Shaping a minibinder against a bacterial cytochrome c domain

The target is a cytochrome c domain-containing protein from Gammaproteobacteria: MRFISLVLLFAWLTASSIDRIASAQDDEPQTGDVNYSADAFGTCSACHLADGAGIPGAFPPLRNRVTAIASLEGGREFLATVVSFGLMGTIEVGGMQYFGVMAGNSGAMTADEIAAALNYAVFELTDDKDAASSIPAFSADEVSSAQSEVASASPAVAGKLREKMLEQHGDQWPK

The starting design is a 65-residue minibinder: DPDLRRIRELYREFLRIFRKKKNPSEEDELFYEMAKNIFNYGEENSSAEVVRAFEVLLAQYKALQ

Predicted complex (target, then binder):
Amino acid sequence: MRFISLVLLFAWLTASSIDRIASAQDDEPQTGDVNYSADAFGTCSACHLADGAGIPGAFPPLRNRVTAIASLEGGREFLATVVSFGLMGTIEVGGMQYFGVMAGNSGAMTADEIAAALNYAVFELTDDKDAASSIPAFSADEVSSAQSEVASASPAVAGKLREKMLEQHGDQWPK
Amino acid sequence: DPDLRRIRELYREFLRIFRKKKNPSEEDELFYEMAKNIFNYGEENSSAEVVRAFEVLLAQYKALQ
């Protein structure tokens, strides 16, 4: 009886090691669950560069800016619209003029891929992870809804929306 | 420096297309400003990434034609 009990206790202790492996699978958000990846941002990085720094006077910086815009009323619609249909005109970012001829991506990217690229910019291209954690992830349905609500699939739509947001948000718009 | 040589080649090709236009549109002028700024940046900061960015711009400009 006593020797059998010791063997059972030893077997129970070895079984505890297996439970540790199962415990490593928490519900913490992962890239696959939040639909964001560096690969989906690959199309964007061809112009904005891998770190989102852009090129002065040609491709505006994205770091911290996309995150800030996503937190503003109308910002999510603006971001989905500009990525989908582009932006044309001259804009000012950080005191520098950018000649904004950004091609739309709705012909080359699915709504899932656009959402993943936006999520990468919002969550990875920011110095303020706490502020980013309060921003809902983009979904394919949200991107598709924004695409279907525009009057035309034109870079002029995002330009008009940007003007409205600058007027509405004033100094809260990222400089 | 092969990246800088490539950036200069891309800018020369851009200018060849742009300067053939007798009445450039607002879009043509926006592309021209972008090309100048990438070229000026690339003269001091050449890299494979800047080359690729210029290749994308030039491809987009060719598609506009």
């Amino acid at each position: 009886m006593r020797f059998i009990s010791l063997v059972l206790l030893f077997a129970w202790l070895t079984a505890s090691s297996i439970d540790r492996i199962a415990s490593a699978q928490d519900d913490e958000p992962q890239t696959g669950d939040v639909n964001y990846s560096a690969d989906a941002f690959g199309t964007c990085s061809a112009c904005h560069l891998a770190d989102g720094a852009g090129i002065p006077g040609a491709f505006p910086p994205l770091r911290n800016r996309v995150t800030a815009i996503a937190s503003l009323e109308g910002g999510r619609e603006f971001l989905a619209t500009v990525v989908s249909f582009g932006l044309m005109g001259t804009i000012e970012v950080g005191g520098m003029q950018y000649f904004g001829v950004m091609a739309g991506n709705s012909g080359a990217m699915t709504a899932d891929e656009i959402a993943a690229a936006l999520n990468y910019a919002v969550f990875e291209l920011t110095d303020d992870k706490d502020a980013a954690s309060s921003i809902p992830a983009f979904s394919a349905d949200e991107v598709s809804s924004a695409q279907s609500e525009v009057a035309s699939a034109s870079p002029a739509v995002a330009g008009k929306l940007r003007e409205k947001m600058l007027e509405q948000h004033g100094d809260q718009w990222p400089k | 420096d092969p990246d800088l040589r490539r950036i200069r080649e891309l800018y020369r090709e851009f200018l060849r297309i742009f300067r053939k236009k007798k009445n450039p549109s607002e879009e043509d002028e926006l592309f021209y400003e972008m090309a100048k700024n990438i070229f000026n940046y690339g003269e001091e900061n050449s890299s494979a990434e800047v080359v690729r960015a210029f290749e994308v711009l030039l491809a987009q400009y060719k598609a506009l034609q």

The site is mostly loops. The binder's second helix lies across target Ile55 to Phe59, Met88, Gly89, Phe99 and Val101, while its third reaches target Cys47 and Ala50. All structures and effects here are computed, and none has experimental confirmation. Each design changes the incumbent, the best binder so far, and residues belong to the binder unless marked as the target's.

True or false: p.Glu49Trp weakens predicted binding. Prediction: true, and by a lot. Glu49, on the third helix, hydrogen-bonds to the backbone of target Ala50. With tryptophan the complex has no reliable pose, perhaps because the indole cannot replace the carboxylate as a hydrogen-bond acceptor.

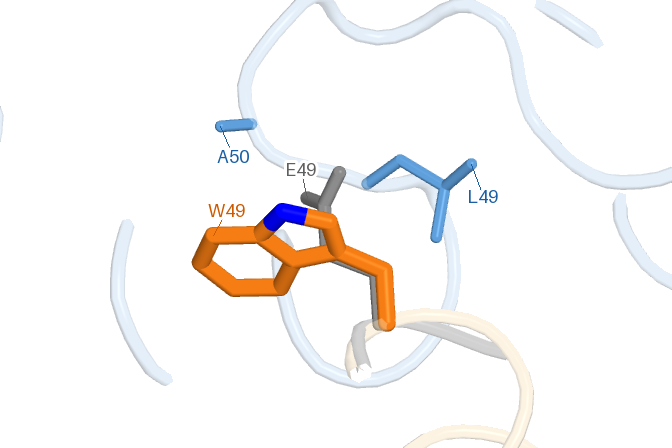
Here p.Glu49Trp is laid onto the incumbent's pose near target Leu49 and Ala50, with the old side chain gray, the new orange and target residues blue. These views use one predicted model apiece and draw its polar contacts as dashes; the discussion ignores those that don't recur across predictions.

Is the modelled interaction likely to be reinforced by p.Glu27Asp, p.Phe31His, p.Tyr41Glu and p.Ala53Tyr? Prediction: no, likely badly undermined. Glu27, Phe31 and Tyr41 normally rest against target Met88, Val101 and the Ile55–Pro56 pair, respectively. The placement becomes uncertain. Polar replacements for aromatic rings and added bulk at 53 are both suspects.

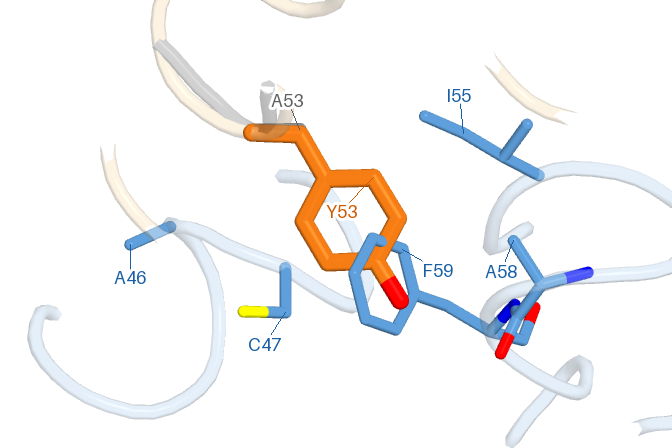
The p.Ala53Tyr change, overlaid on the incumbent's pose near target Ala46, Ile55 and Phe59.

Does p.Ala53Lys make the modelled binder stickier? Prediction: no, far less sticky. Ala53, on the third helix, only grazes target Ala46, Ile55 and Phe59. No dependable pose emerges with lysine, whose length and charge probably suit this nonpolar nook poorly.

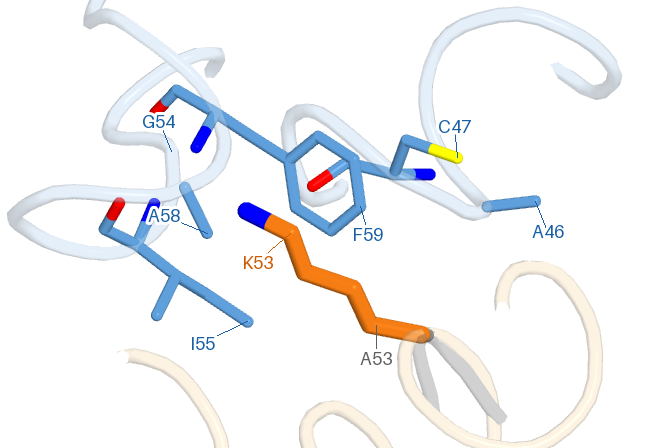
The p.Ala53Lys change, overlaid on the incumbent's pose near target Ala46, Ile55 and Phe59.

Can the p.Phe31Leu variant be expected to out-bind the incumbent? Prediction: no, it roughly ties. Leucine sits against target Val101 as phenylalanine does, suggesting that this second-helix contact needs no aromatic ring. The incumbent keeps Phe31.

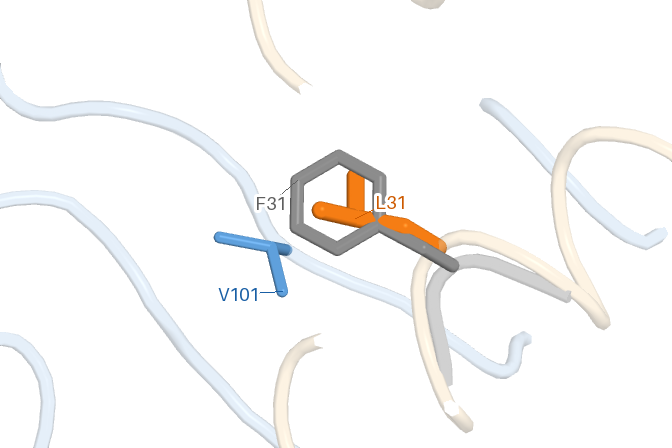
The p.Phe31Leu change beside target Val101.

What would you expect p.Phe31Tyr, p.Met34Leu, p.Tyr41Arg and p.Gln60Glu to do to binding? Prediction: probably weaken it greatly. Met34 normally reaches target Ala58, Phe59, Phe99 and Val101 from the middle of the second helix. Branched leucine may fit there less well than flexible methionine, but the pose is unresolved and any of the changes could be responsible.

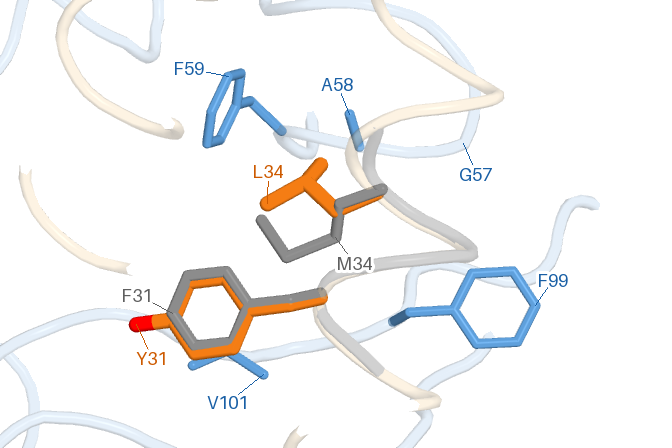
The p.Met34Leu and p.Phe31Tyr changes, overlaid on the incumbent's pose near target Ala58, Phe59, Phe99 and Val101.

True or false: p.Glu27Leu, p.Met34Leu, p.Ile38Thr and p.Tyr41Met together weaken predicted binding. Prediction: true, severely. All lie along the second helix, and the complex loses its definite arrangement. Ile38 normally nestles against target Ile55, Ala58 and Phe59, so a smaller, polar threonine is one plausible cost among several.

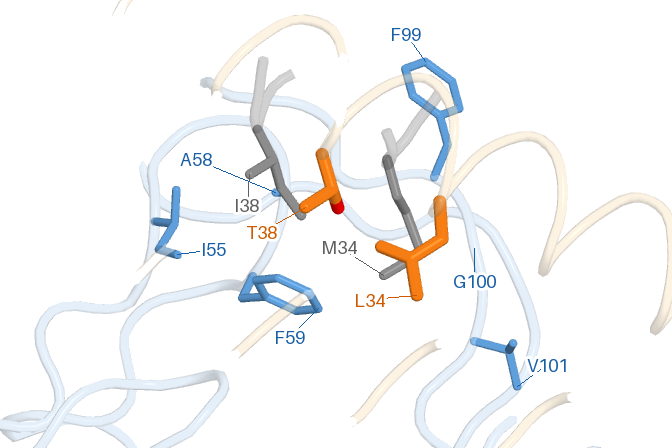
The p.Met34Leu and p.Ile38Thr changes near target Ile55, Ala58, Phe59 and Val101.

Is the modelled interaction likely to be reinforced by p.Arg52Tyr? Prediction: no, likely undermined. Arg52, on the third helix, merely brushes target Ala46, yet the tyrosine variant cannot be placed with confidence. So light a contact does not explain the loss.

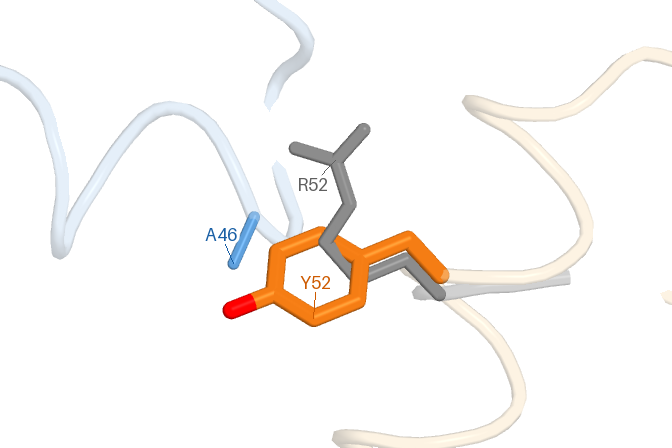
The p.Arg52Tyr change beside target Ala46.

Does p.Glu33Ala make the modelled binder stickier? Prediction: no, less sticky. Alanine still meets target Phe99, as glutamate does, but neighboring Met34 loses its contact with that ring. A longer side chain at 33 may cover the ring better.

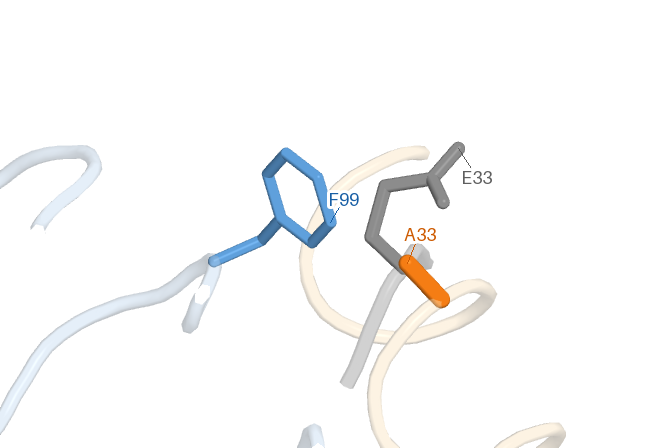
The p.Glu33Ala change beside target Phe99.

Can a variant with p.Phe31Leu, p.Asn37Leu, p.Ile38Tyr and p.Glu49Ser be expected to out-bind the incumbent? Prediction: no, it falls far short. No trustworthy pose remains. Leucine cannot make Asn37's hydrogen bond to the backbone of target Gly57, serine may not reach target Ala50, and tyrosine may crowd position 38. Since p.Phe31Leu is about neutral alone, suspicion falls on these others.

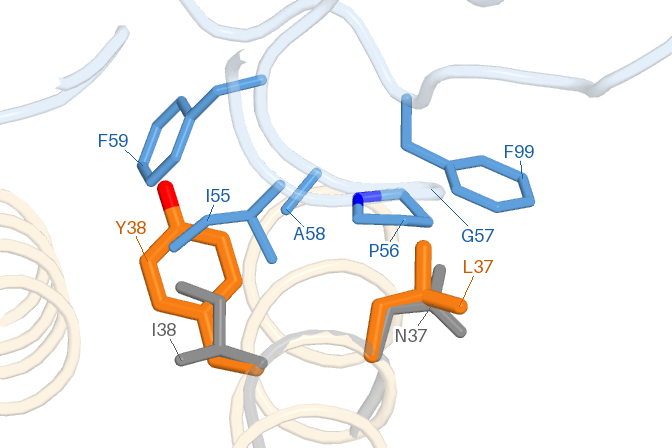
The p.Ile38Tyr and p.Asn37Leu changes, overlaid on the incumbent's pose near target Ile55, Gly57 and Phe59.

What would you expect p.Ser25Thr, p.Glu33Lys, p.Glu43Ile and p.Glu49Ala to do to binding? Prediction: probably weaken it sharply. Ser25 and Glu43 have no lasting contact with the target. The other changes reverse the charge beside target Phe99 and remove the side chain that bonds to target Ala50. Either could matter, though the placement is too uncertain to tell.

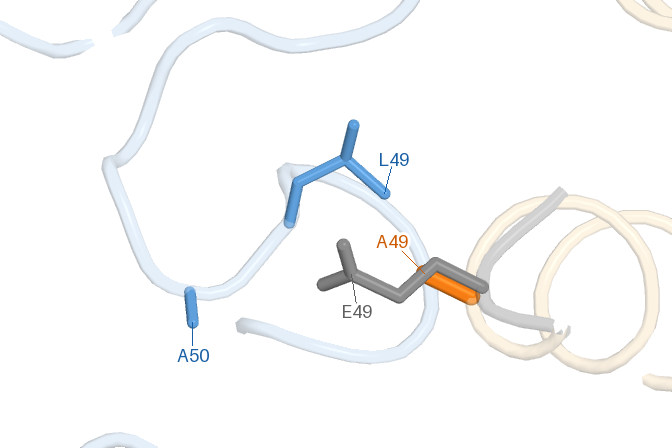
The p.Glu49Ala change near target Leu49 and Ala50.

True or false: p.Leu30Tyr weakens predicted binding. Prediction: false, it makes a stronger binder. Leu30, early in the second helix, lies against target Gly89, Phe99 and Val101. Tyrosine keeps those contacts and also reaches target Met88, so its broad ring seems to cover this largely nonpolar patch more fully. This design becomes the incumbent.

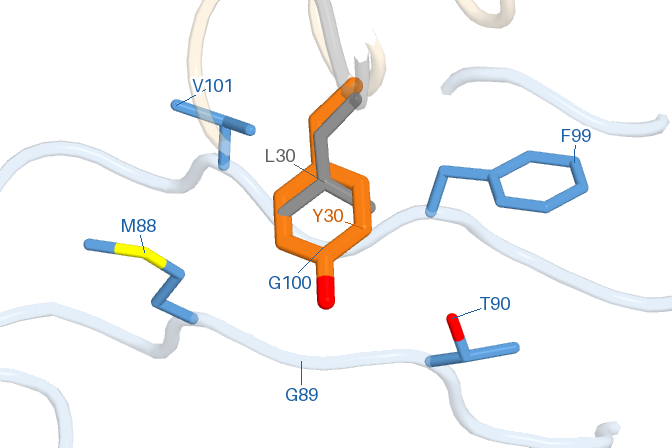
The p.Leu30Tyr change among target Met88, Gly89, Phe99 and Val101.

Is the modelled interaction likely to be reinforced by p.Asp1Ser, p.Glu27Gln, p.Glu33Met and p.Gln60Met? Prediction: yes, likely reinforced. Met33 takes over the contact with target Phe99, and a long, uncharged, sulfur-bearing side chain is a natural partner for an aromatic ring. Ser1 and Gln27 make no steady contact, Met60 just skims target Val101, and Tyr30 lets go of target Met88. Met33 is an appealing explanation, but its effect is not isolated. The whole set carries forward into the new incumbent.

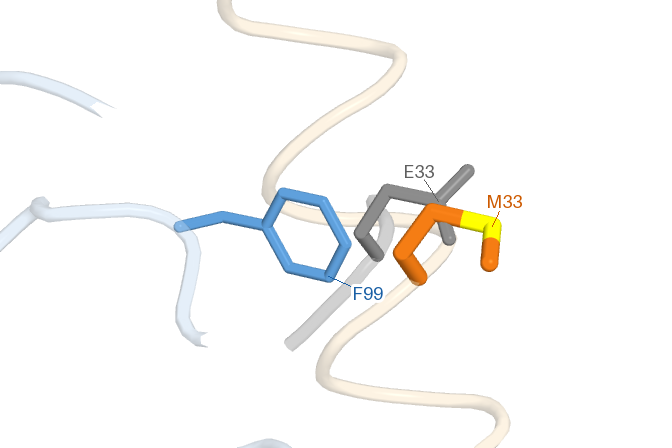
The p.Glu33Met change beside target Phe99.

Do p.Tyr30Phe, p.Met33Gly, p.Met34Gln and p.Leu57Phe make the modelled binder stickier? Prediction: no, much less sticky. Phe30 trades target Phe99 and Val101 for target Met88, Gly89 and Gly100. Gly33 also leaves target Phe99, and Phe57 loosens the contact Leu57 has with target Phe59. Gln34 gains a hydrogen bond to the backbone of target Ala58, which apparently cannot offset so much lost packing.

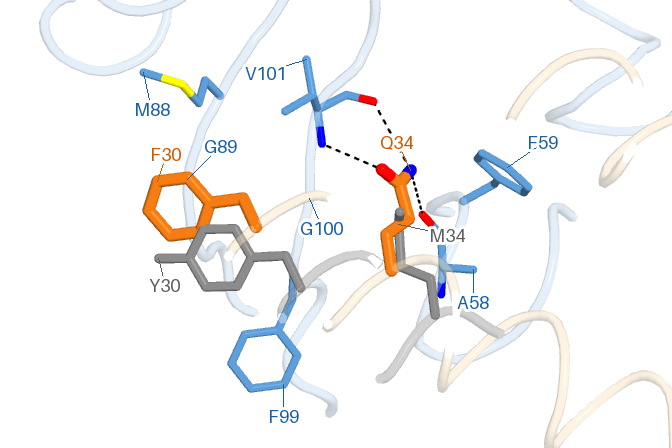
The p.Met34Gln and p.Tyr30Phe changes near target Ala58, Met88, Phe99 and Val101.

Can a variant with p.Asn37Leu, p.Tyr41Val, p.Glu49Phe and p.Leu57Ser be expected to out-bind the incumbent? Prediction: no, it falls short by a wide margin. It gives up the side chains that bond to the backbone of target Gly57 and Ala50, and shrinks those facing target Pro56 and Phe59. With no settled pose, these costs cannot be separated.

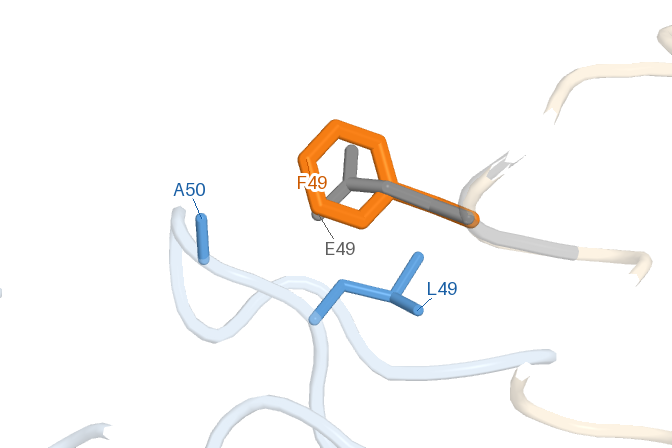
The p.Glu49Phe change, overlaid on the incumbent's pose near target Leu49 and Ala50.

What would you expect p.Ile38Leu to do to binding? Prediction: probably weaken it greatly. Isoleucine touches target Ile55, Ala58 and Phe59, whereas leucine holds only target Ile55, and Met34 loses target Ala58 too. The isomers share size and greasiness, so shape is the likely issue: isoleucine branches closer to the backbone.

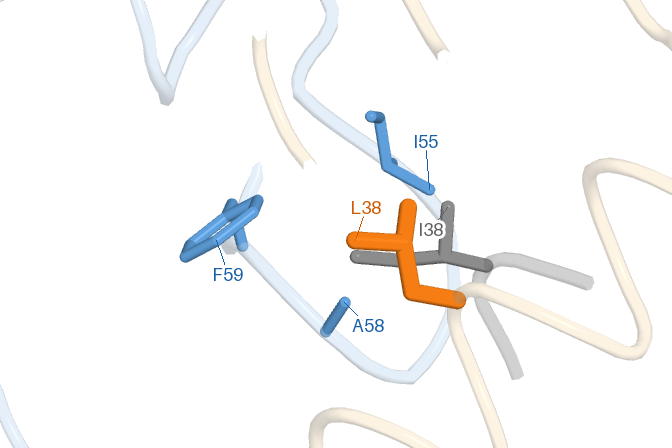
The p.Ile38Leu change near target Ile55, Ala58 and Phe59.

True or false: p.Tyr30Ile, p.Met34Phe, p.Ala53Val and p.Leu57Lys together weaken predicted binding. Prediction: true, drastically. Ile30 disengages, Phe34 swaps target Val101 for target Phe59, and Phe31 also loses target Val101. Val53 and Lys57 stay against target Phe59. Elsewhere, Asn37 picks up target Ala58 as Ile38 loses it, and Tyr41 gains target Leu49. The retreat from target Phe99 and Val101 probably outweighs those gains.

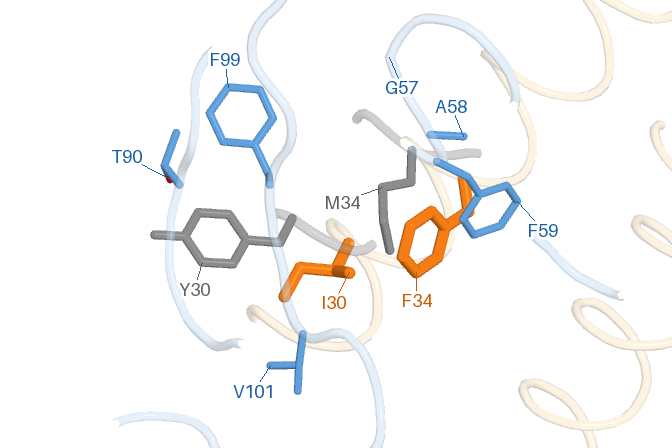
The p.Met34Phe and p.Tyr30Ile changes near target Ala58, Phe59, Phe99 and Val101.

Is the modelled interaction likely to be reinforced by p.Tyr30Val, p.Met34Leu, p.Glu49Asp and p.Val56Gln? Prediction: no, likely deeply undermined. The changes shorten the reach toward target Phe99, Val101 and Ala50, and replace valine with a polar group beside target Cys47. The binder finds no convincing position, leaving the blame unassigned.

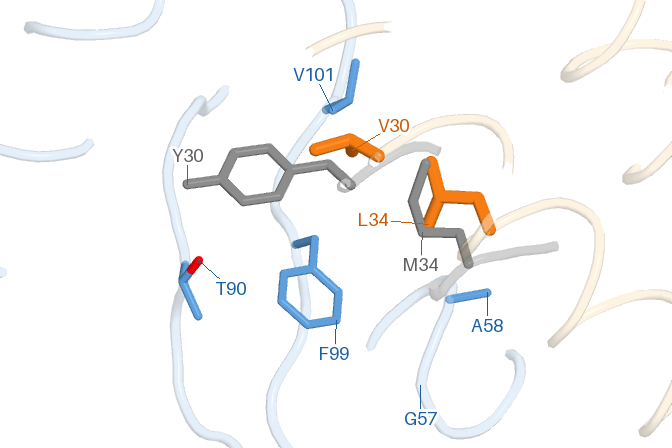
The p.Met34Leu and p.Tyr30Val changes near target Ala58, Phe99 and Val101.

Do p.Ile38Thr, p.Glu49Asp, p.Ala53Val and p.Leu57Val make the modelled binder stickier? Prediction: no, far less sticky. Val53 adds target Cys47 and Ile55, Val57 keeps target Phe59, and Tyr30 gains target Gly89. However, Thr38 hardly reaches isoleucine's former partners, Met34 loses target Ala58, and Asp49 lacks the bond to target Ala50. New contacts seem a poor exchange for these anchors, and even keeping the charge at 49 does not preserve its bond.

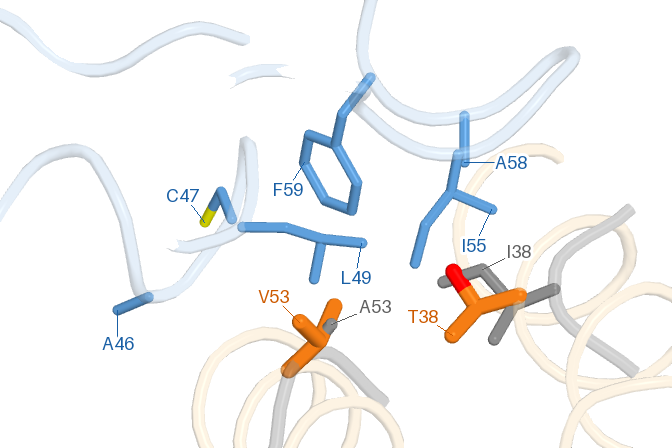
The p.Ala53Val and p.Ile38Thr changes near target Cys47, Ile55, Ala58 and Phe59.

Can a variant with p.Phe31Leu, p.Met34Pro, p.Val50Thr and p.Ala53Gly be expected to out-bind the incumbent? Prediction: no, it falls far short. No credible pose forms. Proline and glycine tend to destabilize helices, and here they land in both contacting helices, while threonine puts a hydroxyl beside target Ile55. Any of these could contribute.

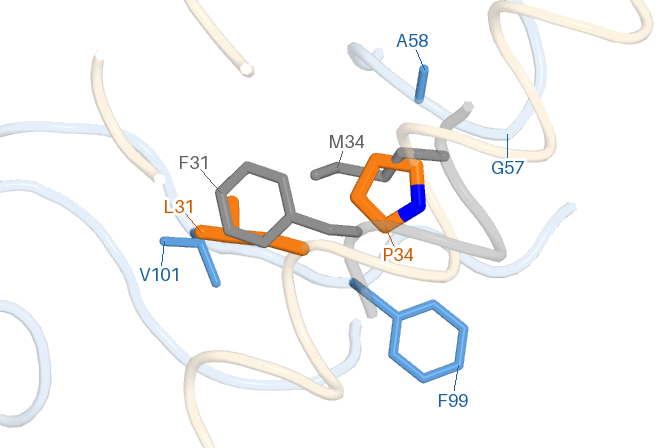
The p.Met34Pro and p.Phe31Leu changes, overlaid on the incumbent's pose near target Ala58, Phe99 and Val101.

The best design overall combines p.Leu30Tyr with p.Asp1Ser, p.Glu27Gln, p.Glu33Met and p.Gln60Met. Its interface is confidently modelled, and it is predicted to bind far better than the starting design.

Its sequence is: SPDLRRIRELYREFLRIFRKKKNPSEQDEYFYMMAKNIFNYGEENSSAEVVRAFEVLLAMYKALQ

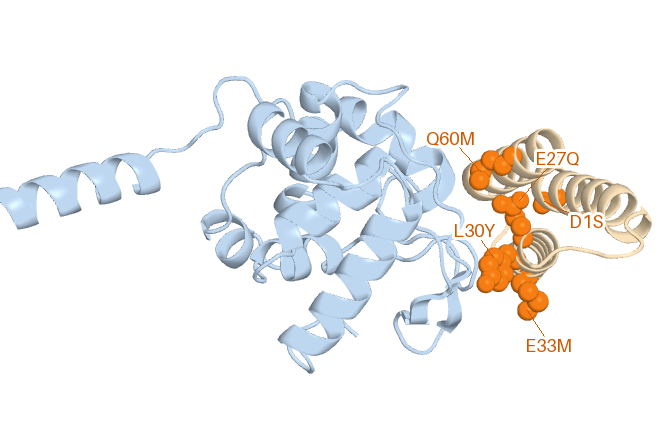
The final complex, with the target pale blue, the binder pale orange and side chains that differ from the start as orange spheres.

The predictions favor a closely fitted, mostly nonpolar face. Around target Phe99 and Val101, that means tyrosine at 30, phenylalanine or leucine at 31, a long side chain such as methionine at 33, and methionine at 34, though 34 is only ever changed alongside other positions. Against the target's Ile55 to Phe59 loop, they favor isoleucine specifically at 38, with Tyr41, Val50, a small Ala53 and Leu57 around it. Arg52 and Val56 complete the edge at target Ala46 and Cys47.

They also favor keeping Asn37 and Glu49, which hydrogen-bond to the backbone of target Gly57 and Ala50, with more direct evidence for Glu49. The changes to avoid are tryptophan at 49, lysine at 53, leucine at 38, tyrosine at 52 and alanine at 33, each predicted to weaken binding on its own. Combinations that replace several established contacts at once also fare poorly in the models.